Mutating a nanobody against a bacterial HxlR family regulator

The surface covered by this nanobody was a largely helical patch on a bacterial DNA-binding transcriptional regulator of the HxlR family. It offered aromatic and aliphatic side chains to pack against, with both acidic and basic residues among them. The structures and binding outcomes described here all came from computation, and none was measured in an experiment.

Target sequence: MAKDIRSRIEIEQINCEKELTLALIGGKWKLIILWHLGIEGTQRFSELKKLIPHITQKILTNQLRELEEDQLVERTVYPVVPPKVEYKLTEYGQSLTPILRMMYDWGKNYGEQVLGKVPGENQPADNVTDEDDSESA

Starting nanobody: QVQLQESGGGLVQAGGSLRLSCAASGSTARELWNGWYRQAPGKLRELVAAITNQGSTYYADSVKGRFTISRDNAKNTVYLQMNSLKAEDTAVYYCNALYYSSGRFYDYWGQGTQVTVSS

Modelled complex:
Amino acid sequence: MAKDIRSRIEIEQINCEKELTLALIGGKWKLIILWHLGIEGTQRFSELKKLIPHITQKILTNQLRELEEDQLVERTVYPVVPPKVEYKLTEYGQSLTPILRMMYDWGKNYGEQVLGKVPGENQPADNVTDEDDSESA
Amino acid sequence: QVQLQESGGGLVQAGGSLRLSCAASGSTARELWNGWYRQAPGKLRELVAAITNQGSTYYADSVKGRFTISRDNAKNTVYLQMNSLKAEDTAVYYCNALYYSSGRFYDYWGQGTQVTVSS
Repeated sequence: MAKDIRSRIEIEQINCEKELTLALIGGKWKLIILWHLGIEGTQRFSELKKLIPHITQKILTNQLRELEEDQLVERTVYPVVPPKVEYKLTEYGQSLTPILRMMYDWGKNYGEQVLGKVPGENQPADNVTDEDDSESA
Repeated sequence: QVQLQESGGGLVQAGGSLRLSCAASGSTARELWNGWYRQAPGKLRELVAAITNQGSTYYADSVKGRFTISRDNAKNTVYLQMNSLKAEDTAVYYCNALYYSSGRFYDYWGQGTQVTVSS
């Protein structure tokens, strides 16, 4: 019930369910943030910034604030010195996991089938030459 | 390279239980999370349960309260305890592991294990 006195989303201005979904998780950054929190788990602000190197601090701050207001992300402050602040998905945020995974799978398949490569392919992969000589039957 | 070996599938009566296991071997690259997926004939593969490297879990609504994912890090094994099984749980179940290395995510999949729930 925290922050539910005033919602960031004005439902009367939303025309359909797809538009509501876009208002909650649309845009360049929210899906990427939600992916990292869902797949990699709880993160500090600096860890998210490192995982998403092209996002500015101001944008990341604003995106996290909106996700918290929309009850998809939980922010926890631990009273230690220096203060420790962590972000994780709420139960509602966790319910997006299959959608996020399907988007990842779709993008990987599109890269492979249509573009002939996947994002990040320009970076050399580690050597994996030993998989053919496995002693396991 | 990571190799995943599933076990524990089979035929079971409705209302029964099965425990699936997924044993991982090979690379020591940083593991991010493990997932159990299922695919019935003519249907899309769906995520059933997942667990992150920090222990956070996810369950599809269709299995929540009946299935439990867990991990034994000492054995590099992920489990899916399936209770109160229903005919609609019939599918091939696949284990997935997601790793991060050299700026990229890597998926590894098991070969699948059949679960058949009879009435």

Residues are numbered sequentially along each chain, without an antibody numbering scheme. In the starting model, the binder's CDR1 laid L32 and W33 against target I39 and paired R30 with target E40. In CDR2, Q54 met the target's G41 and T42, and Y58 lay on its Q94, T97 and P98. Binder Y37, N96 and D107 made polar contacts with target R101, while CDR3 also reached the target's W35, Y104 and K108. Each candidate was built on the best design so far, called the reference, and compared with it.

The first candidate, N34P/Y58V/L98F/Y100R, outperformed the starting design in silico. In CDR3, L98 had touched only target W35, whereas the larger F98 ring also reached I39 and Y104. Binder Y100 had lacked a steady partner, and arginine there formed a salt bridge with target E40. P34 in CDR1 only grazed target R101, and V58 kept the packing on target T97 and P98 but gave up Q94. Fuller hydrophobic packing and the new charge pair were plausible sources of the gain, although no mutation was tested alone. All four were carried forward.

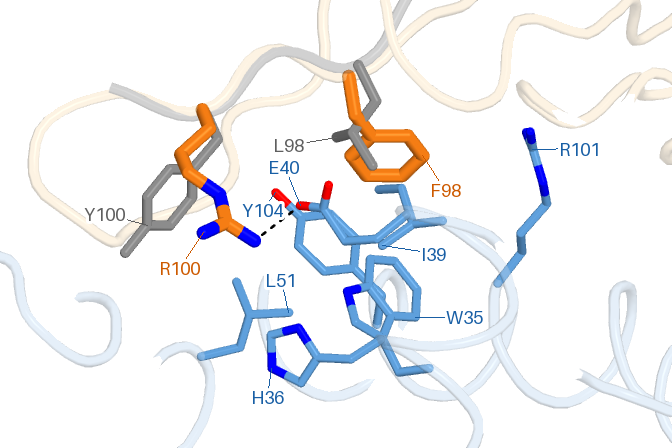
L98F and Y100R near target W35, I39, E40 and Y104, with old side chains in gray, new ones in orange and target residues in blue. Here and below, any dashes link polar atoms that lie close in one sampled model; only those that persist from model to model count as bonds in the text.

With V58T/F98V, the predicted effect was strongly negative. The complex could not be modelled with confidence, so there were no new contacts to read. Threonine put a hydroxyl where valine had rested on target T97 and P98, and valine at binder position 98 was probably too short to span target W35, I39 and Y104. Either could have been responsible, and neither was kept.

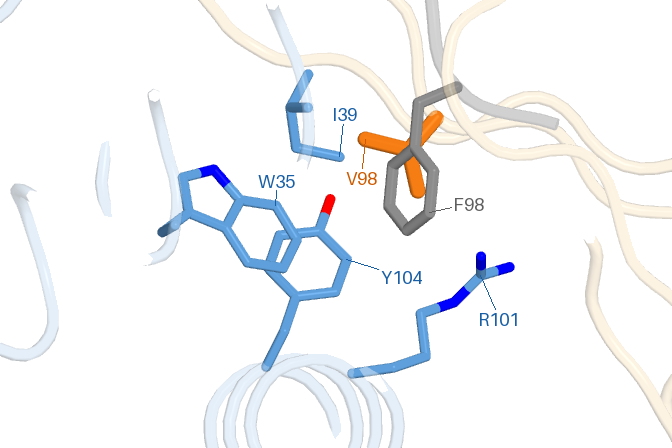
F98V beside target W35, I39, R101 and Y104.

S102K/F105A, both in CDR3, left predicted binding about the same. Neither serine nor lysine at 102 held a steady contact. Binder F105 had lain against target W35, H36 and I39, while alanine merely brushed E40. Elsewhere, framework Y37 gained a hydrogen bond to target D105, and binder D107 no longer sat close to that like charge. These shifts may have offset the lost packing, or the ring may have contributed little. The reference stayed as it was.

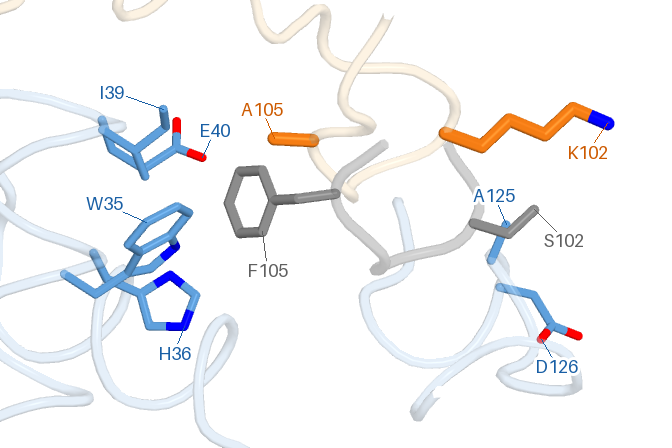
F105A and S102K with target W35, H36, I39, E40 and D126.

The modelled interaction became much stronger with S56N/V58Y in CDR2. Restored tyrosine at 58 covered target S95 as well as the T97 and P98 that valine had reached, and binder D107 gained a backbone hydrogen bond to target Y104. Asparagine at 56, like serine, hardly met target Q94. The contacts pointed toward the tyrosine, whose flat ring suits a helix face bearing a proline, but the two mutations were not separated. This candidate became the reference.

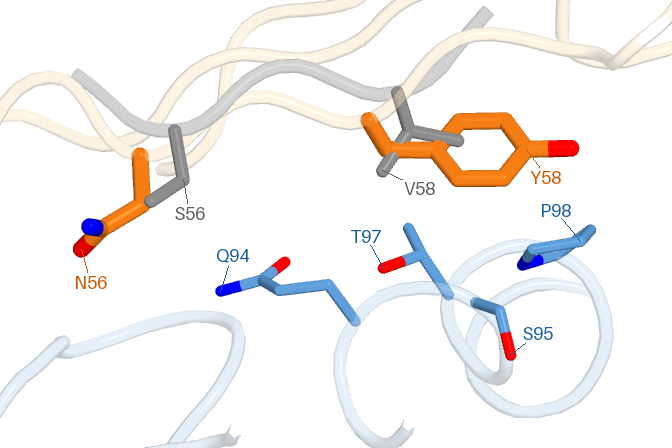
V58Y and S56N against target Q94, S95, T97 and P98.

R30W/Y58W/S102K/F105L underperformed in silico. Tryptophan at 30 gave up the salt bridge to target E40 and found no lasting replacement. W58 covered the same residues as tyrosine, K102 reached target D133, and L105 kept target W35 and I39 but lost H36. The binder also shifted, and its R104 let go of target P119 and G120. The missing charge pair was one reasonable explanation among several, and the candidate was set aside.

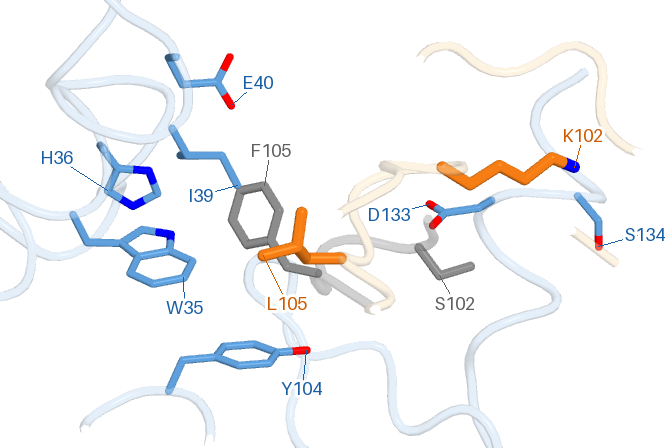
F105L and S102K with target W35, H36, I39, Y104 and D133.

G35R/Y58L was predicted to impair binding severely, and no reliable placement of the binder emerged. Binder G35 had sat at the edge of contact with target R101, so arginine there would have brought bulk and positive charge toward another arginine. Leucine also removed the ring from target S95, T97 and P98. Since valine had been tolerated at 58, G35R seemed the likelier cause, though this remained an inference. The reference was retained.

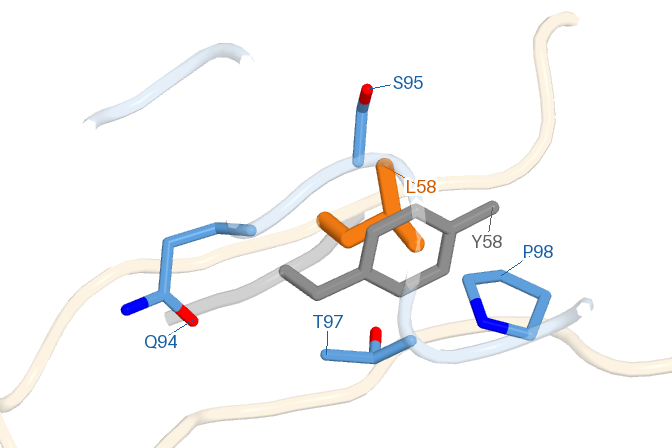
Y58L beside target Q94, S95, T97 and P98.

The CDR3 candidate R104K/Y106E was predicted to bind far more weakly. Binder R104 had rested on the target loop at V118 and G120 and hydrogen-bonded to the P119 backbone. Lysine kept the charge but only skimmed G120 and E121, perhaps for lack of the broad guanidinium group. Binder Y106 had made slight contact with target Y104, and glutamate made none that persisted. Framework L47 also lost its packing on target R101. Both mutations were dropped.

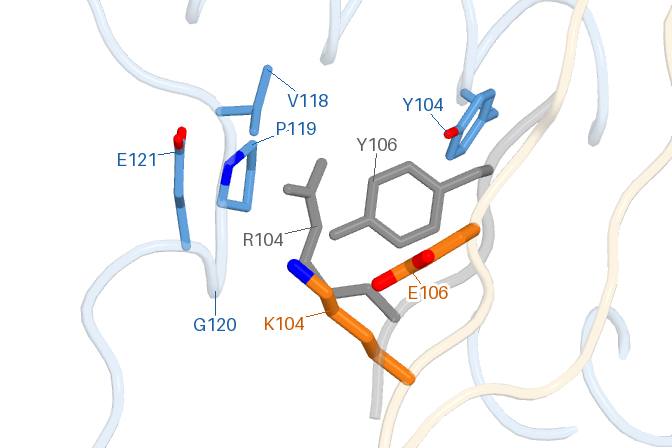
R104K and Y106E near target Y104, V118, P119, G120 and E121.

For L32K/W33Q in CDR1, the predicted effect was roughly neutral. Binder W33 had spread across target W35, G38, I39, T97, L100 and R101. Glutamine retained only the I39 packing, but its side chain hydrogen-bonded to R101 and the G38 backbone. K32 stayed on target I39, as leucine had, and added a salt bridge to E40. In a shifted pose, polar contacts apparently compensated for the lost hydrophobic surface. The reference did not change.

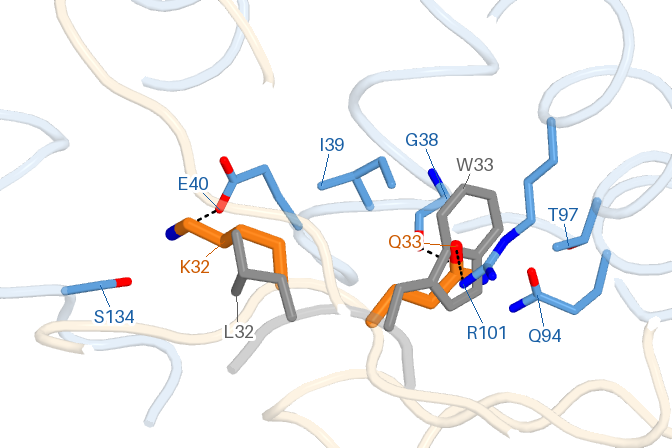
W33Q and L32K with target G38, I39, E40, T97 and R101.

W33H/Q54H weakened the modelled interaction. H33 made much the same contacts as Q33 had, again surrendering most of the tryptophan's packing, but this time without a new salt bridge beside it. In CDR2, H54 bonded to the backbone of target E40 and T42, while losing glutamine's contact with G41 and its bond to the T42 side chain. The smaller ring at 33 may have left the site underfilled. Neither histidine was adopted.

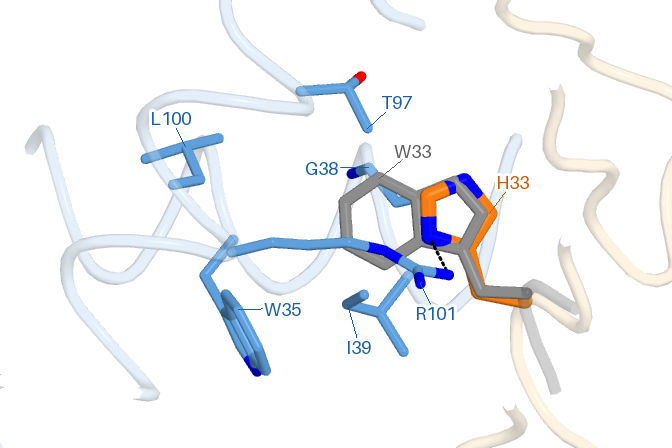
W33H among target W35, G38, I39, T97, L100 and R101.

R100L/D107I had a large negative predicted effect and yielded no trustworthy model of the complex. Binder R100 had paired with target E40, and binder D107 had paired with target K108 and hydrogen-bonded to Y104. Aliphatic side chains could supply none of these interactions, which probably outweighed any relief from removing an acid near target D105. Both charged residues stayed in the reference.

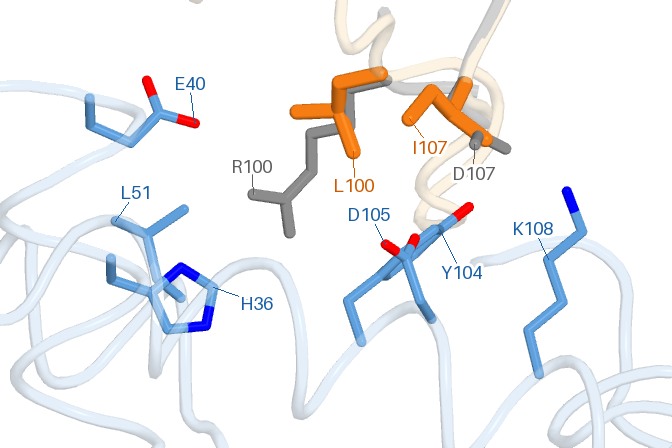
D107I and R100L, laid onto the reference pose, with target E40, Y104, D105 and K108.

W33Q/P34E underperformed by a wide margin in silico. Q33 again touched target I39 and the G38 backbone, but now made no hydrogen bond to R101. E34 might have been expected to pair with that arginine, which proline had grazed, yet it found no steady partner. The pose moved, and binder L47 and Q54 lost contacts. Because W33Q had been tolerated alongside L32K, its cost seemed to depend on its neighbours, or else replacing the proline was itself harmful. The candidate was discarded.

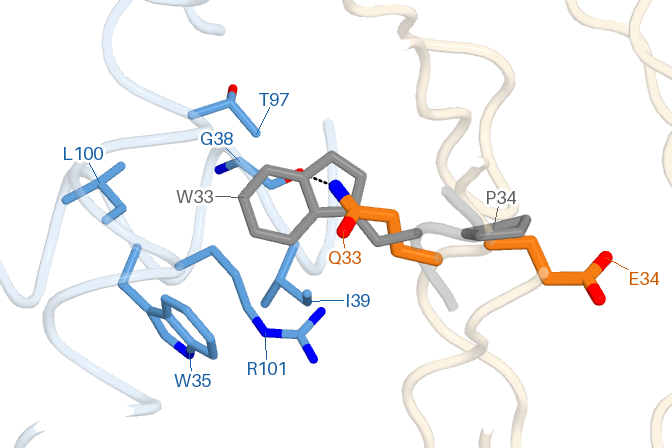
W33Q and P34E near target W35, G38, I39, T97, L100 and R101.

Binding was predicted to be much weaker with N56S/N96D/R100P/S102Y, whose position on the target could not be established. Binder N56 and S102 had been only marginally in contact. Aspartate replaced the N96 that hydrogen-bonded to target R101, and in principle could have paired with it. Proline at 100 removed the salt bridge to target E40 and would have constrained the CDR3 backbone, making it a plausible but unproven cause. Nothing was carried forward.

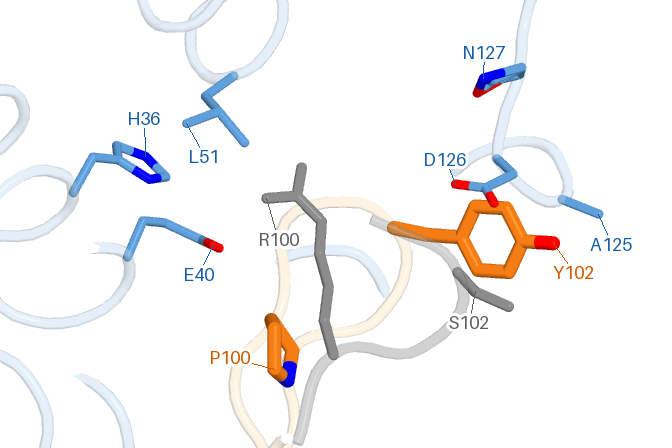
R100P and S102Y, superimposed on the reference pose, with target H36, E40, A125 and D126.

R30K/L32Y/G35S/S102T was predicted to impair binding. Despite its positive charge, K30 did not maintain the salt bridge to target E40. Y32 lay on target I39 just as leucine had, S35 gained a hydrogen bond to target R101, and T102 met target A125. Binder L47, R104 and F105 each lost some packing. Both replacements of R30 had thus lost E40 in weaker candidates, suggesting a preference for arginine, though other mutations accompanied each. The reference stood.

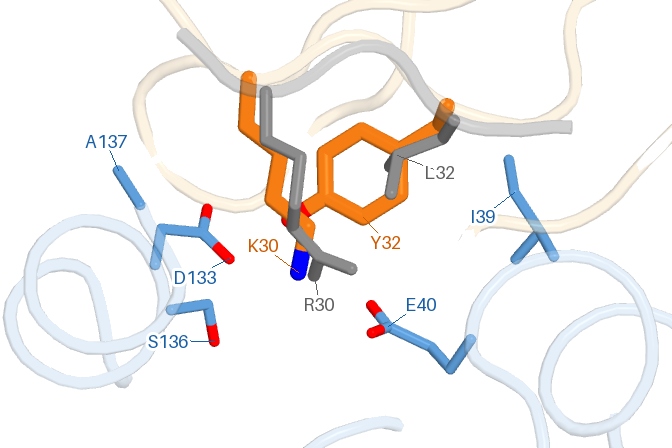
L32Y and R30K with target I39, E40 and D133.

Q54K/F105L was predicted to bind more tightly. K54 kept glutamine's contacts with target G41 and the T42 backbone, while binder N56 picked up hydrogen bonds to T42 and binder T52 settled against target E40. L105 held target W35 and I39 and exchanged H36 for packing on Y104. Binder R104 lost its grip on target P119 and G120, so those contacts were evidently dispensable here. F105L had also appeared in a weaker candidate, and the gain could be credited only to the pair, possibly through a closer CDR2 fit. This became the new reference.

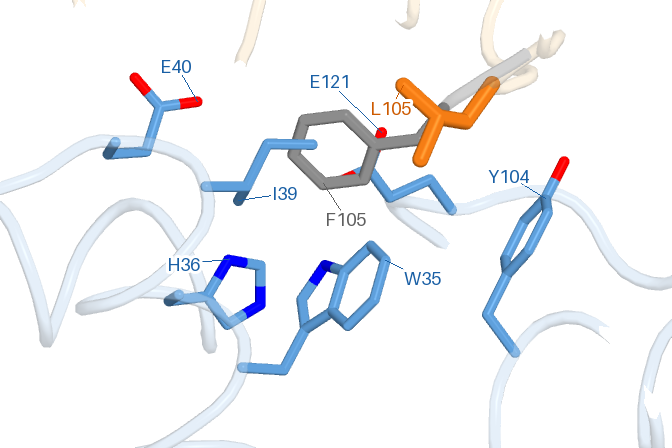
F105L among target W35, H36, I39, E40 and Y104.

With Y58H/D107T, the modelled interaction grew far weaker. H58 stayed on target T97 and P98 and traded S95 for Q94, including a hydrogen bond to its backbone. T107 still touched target Y104 but lost the hydrogen bond to it and the salt bridge to K108. Target E121 switched partners from binder R100 to R104. As with isoleucine, removing the aspartate accompanied a large loss, suggesting that its polar contacts mattered, although the histidine may have contributed. Neither mutation was kept.

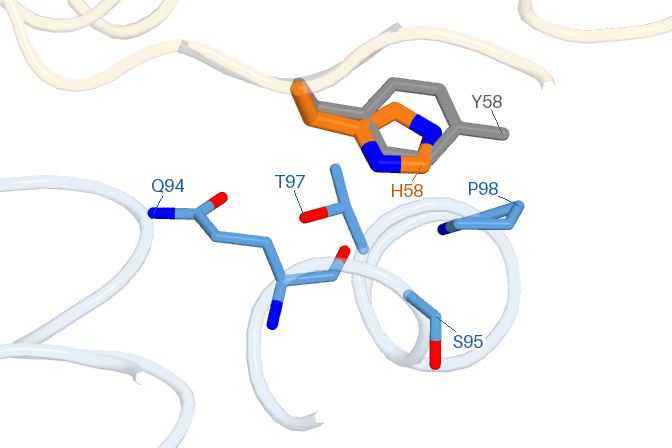
Y58H against target Q94, S95, T97 and P98.

The best design overall was therefore the Q54K/F105L candidate, which carried N34P/Q54K/S56N/L98F/Y100R/F105L relative to the start. It was predicted to bind far more tightly than the starting nanobody, and its interface was modelled with confidence.

Final nanobody: QVQLQESGGGLVQAGGSLRLSCAASGSTARELWPGWYRQAPGKLRELVAAITNKGNTYYADSVKGRFTISRDNAKNTVYLQMNSLKAEDTAVYYCNAFYRSSGRLYDYWGQGTQVTVSS

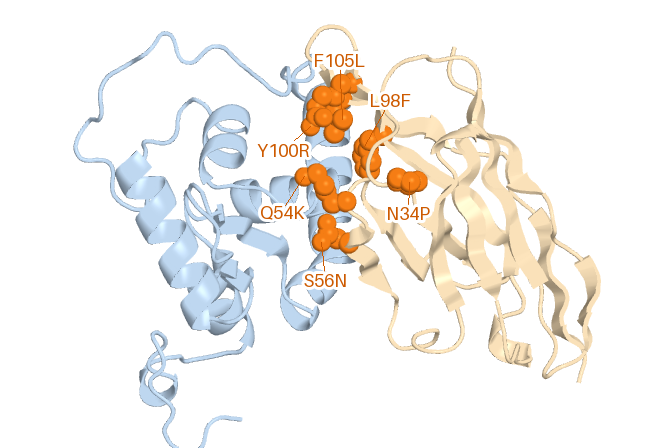
The whole final complex, with the target in pale blue, the binder in pale orange and side chains that differ from the start as orange spheres.

For this target, the predictions favored a hydrophobic center edged with matched charges, with the caution that mutations were always judged in groups. Target W35, I39 and Y104 were best covered by large nonpolar side chains, namely binder W33 and F98, with L105 beside them, although position 105 was more forgiving. The helix face at target S95, T97 and P98 suited tyrosine at binder position 58. Arginines at binder positions 30 and 100 answered target E40, and aspartate at 107 answered target K108 and Y104. Binder Y37 and N96 supplied hydrogen bonds to target R101, and K54 and N56 did so for the loop at target T42.

The predictions argued against removing those charges, assuming that lysine could stand in for arginine at binder position 30 or 104, shrinking F98, or shrinking W33 without compensating contacts. They also disfavored the candidates that put a charged side chain at binder position 34 or 35, next to target R101.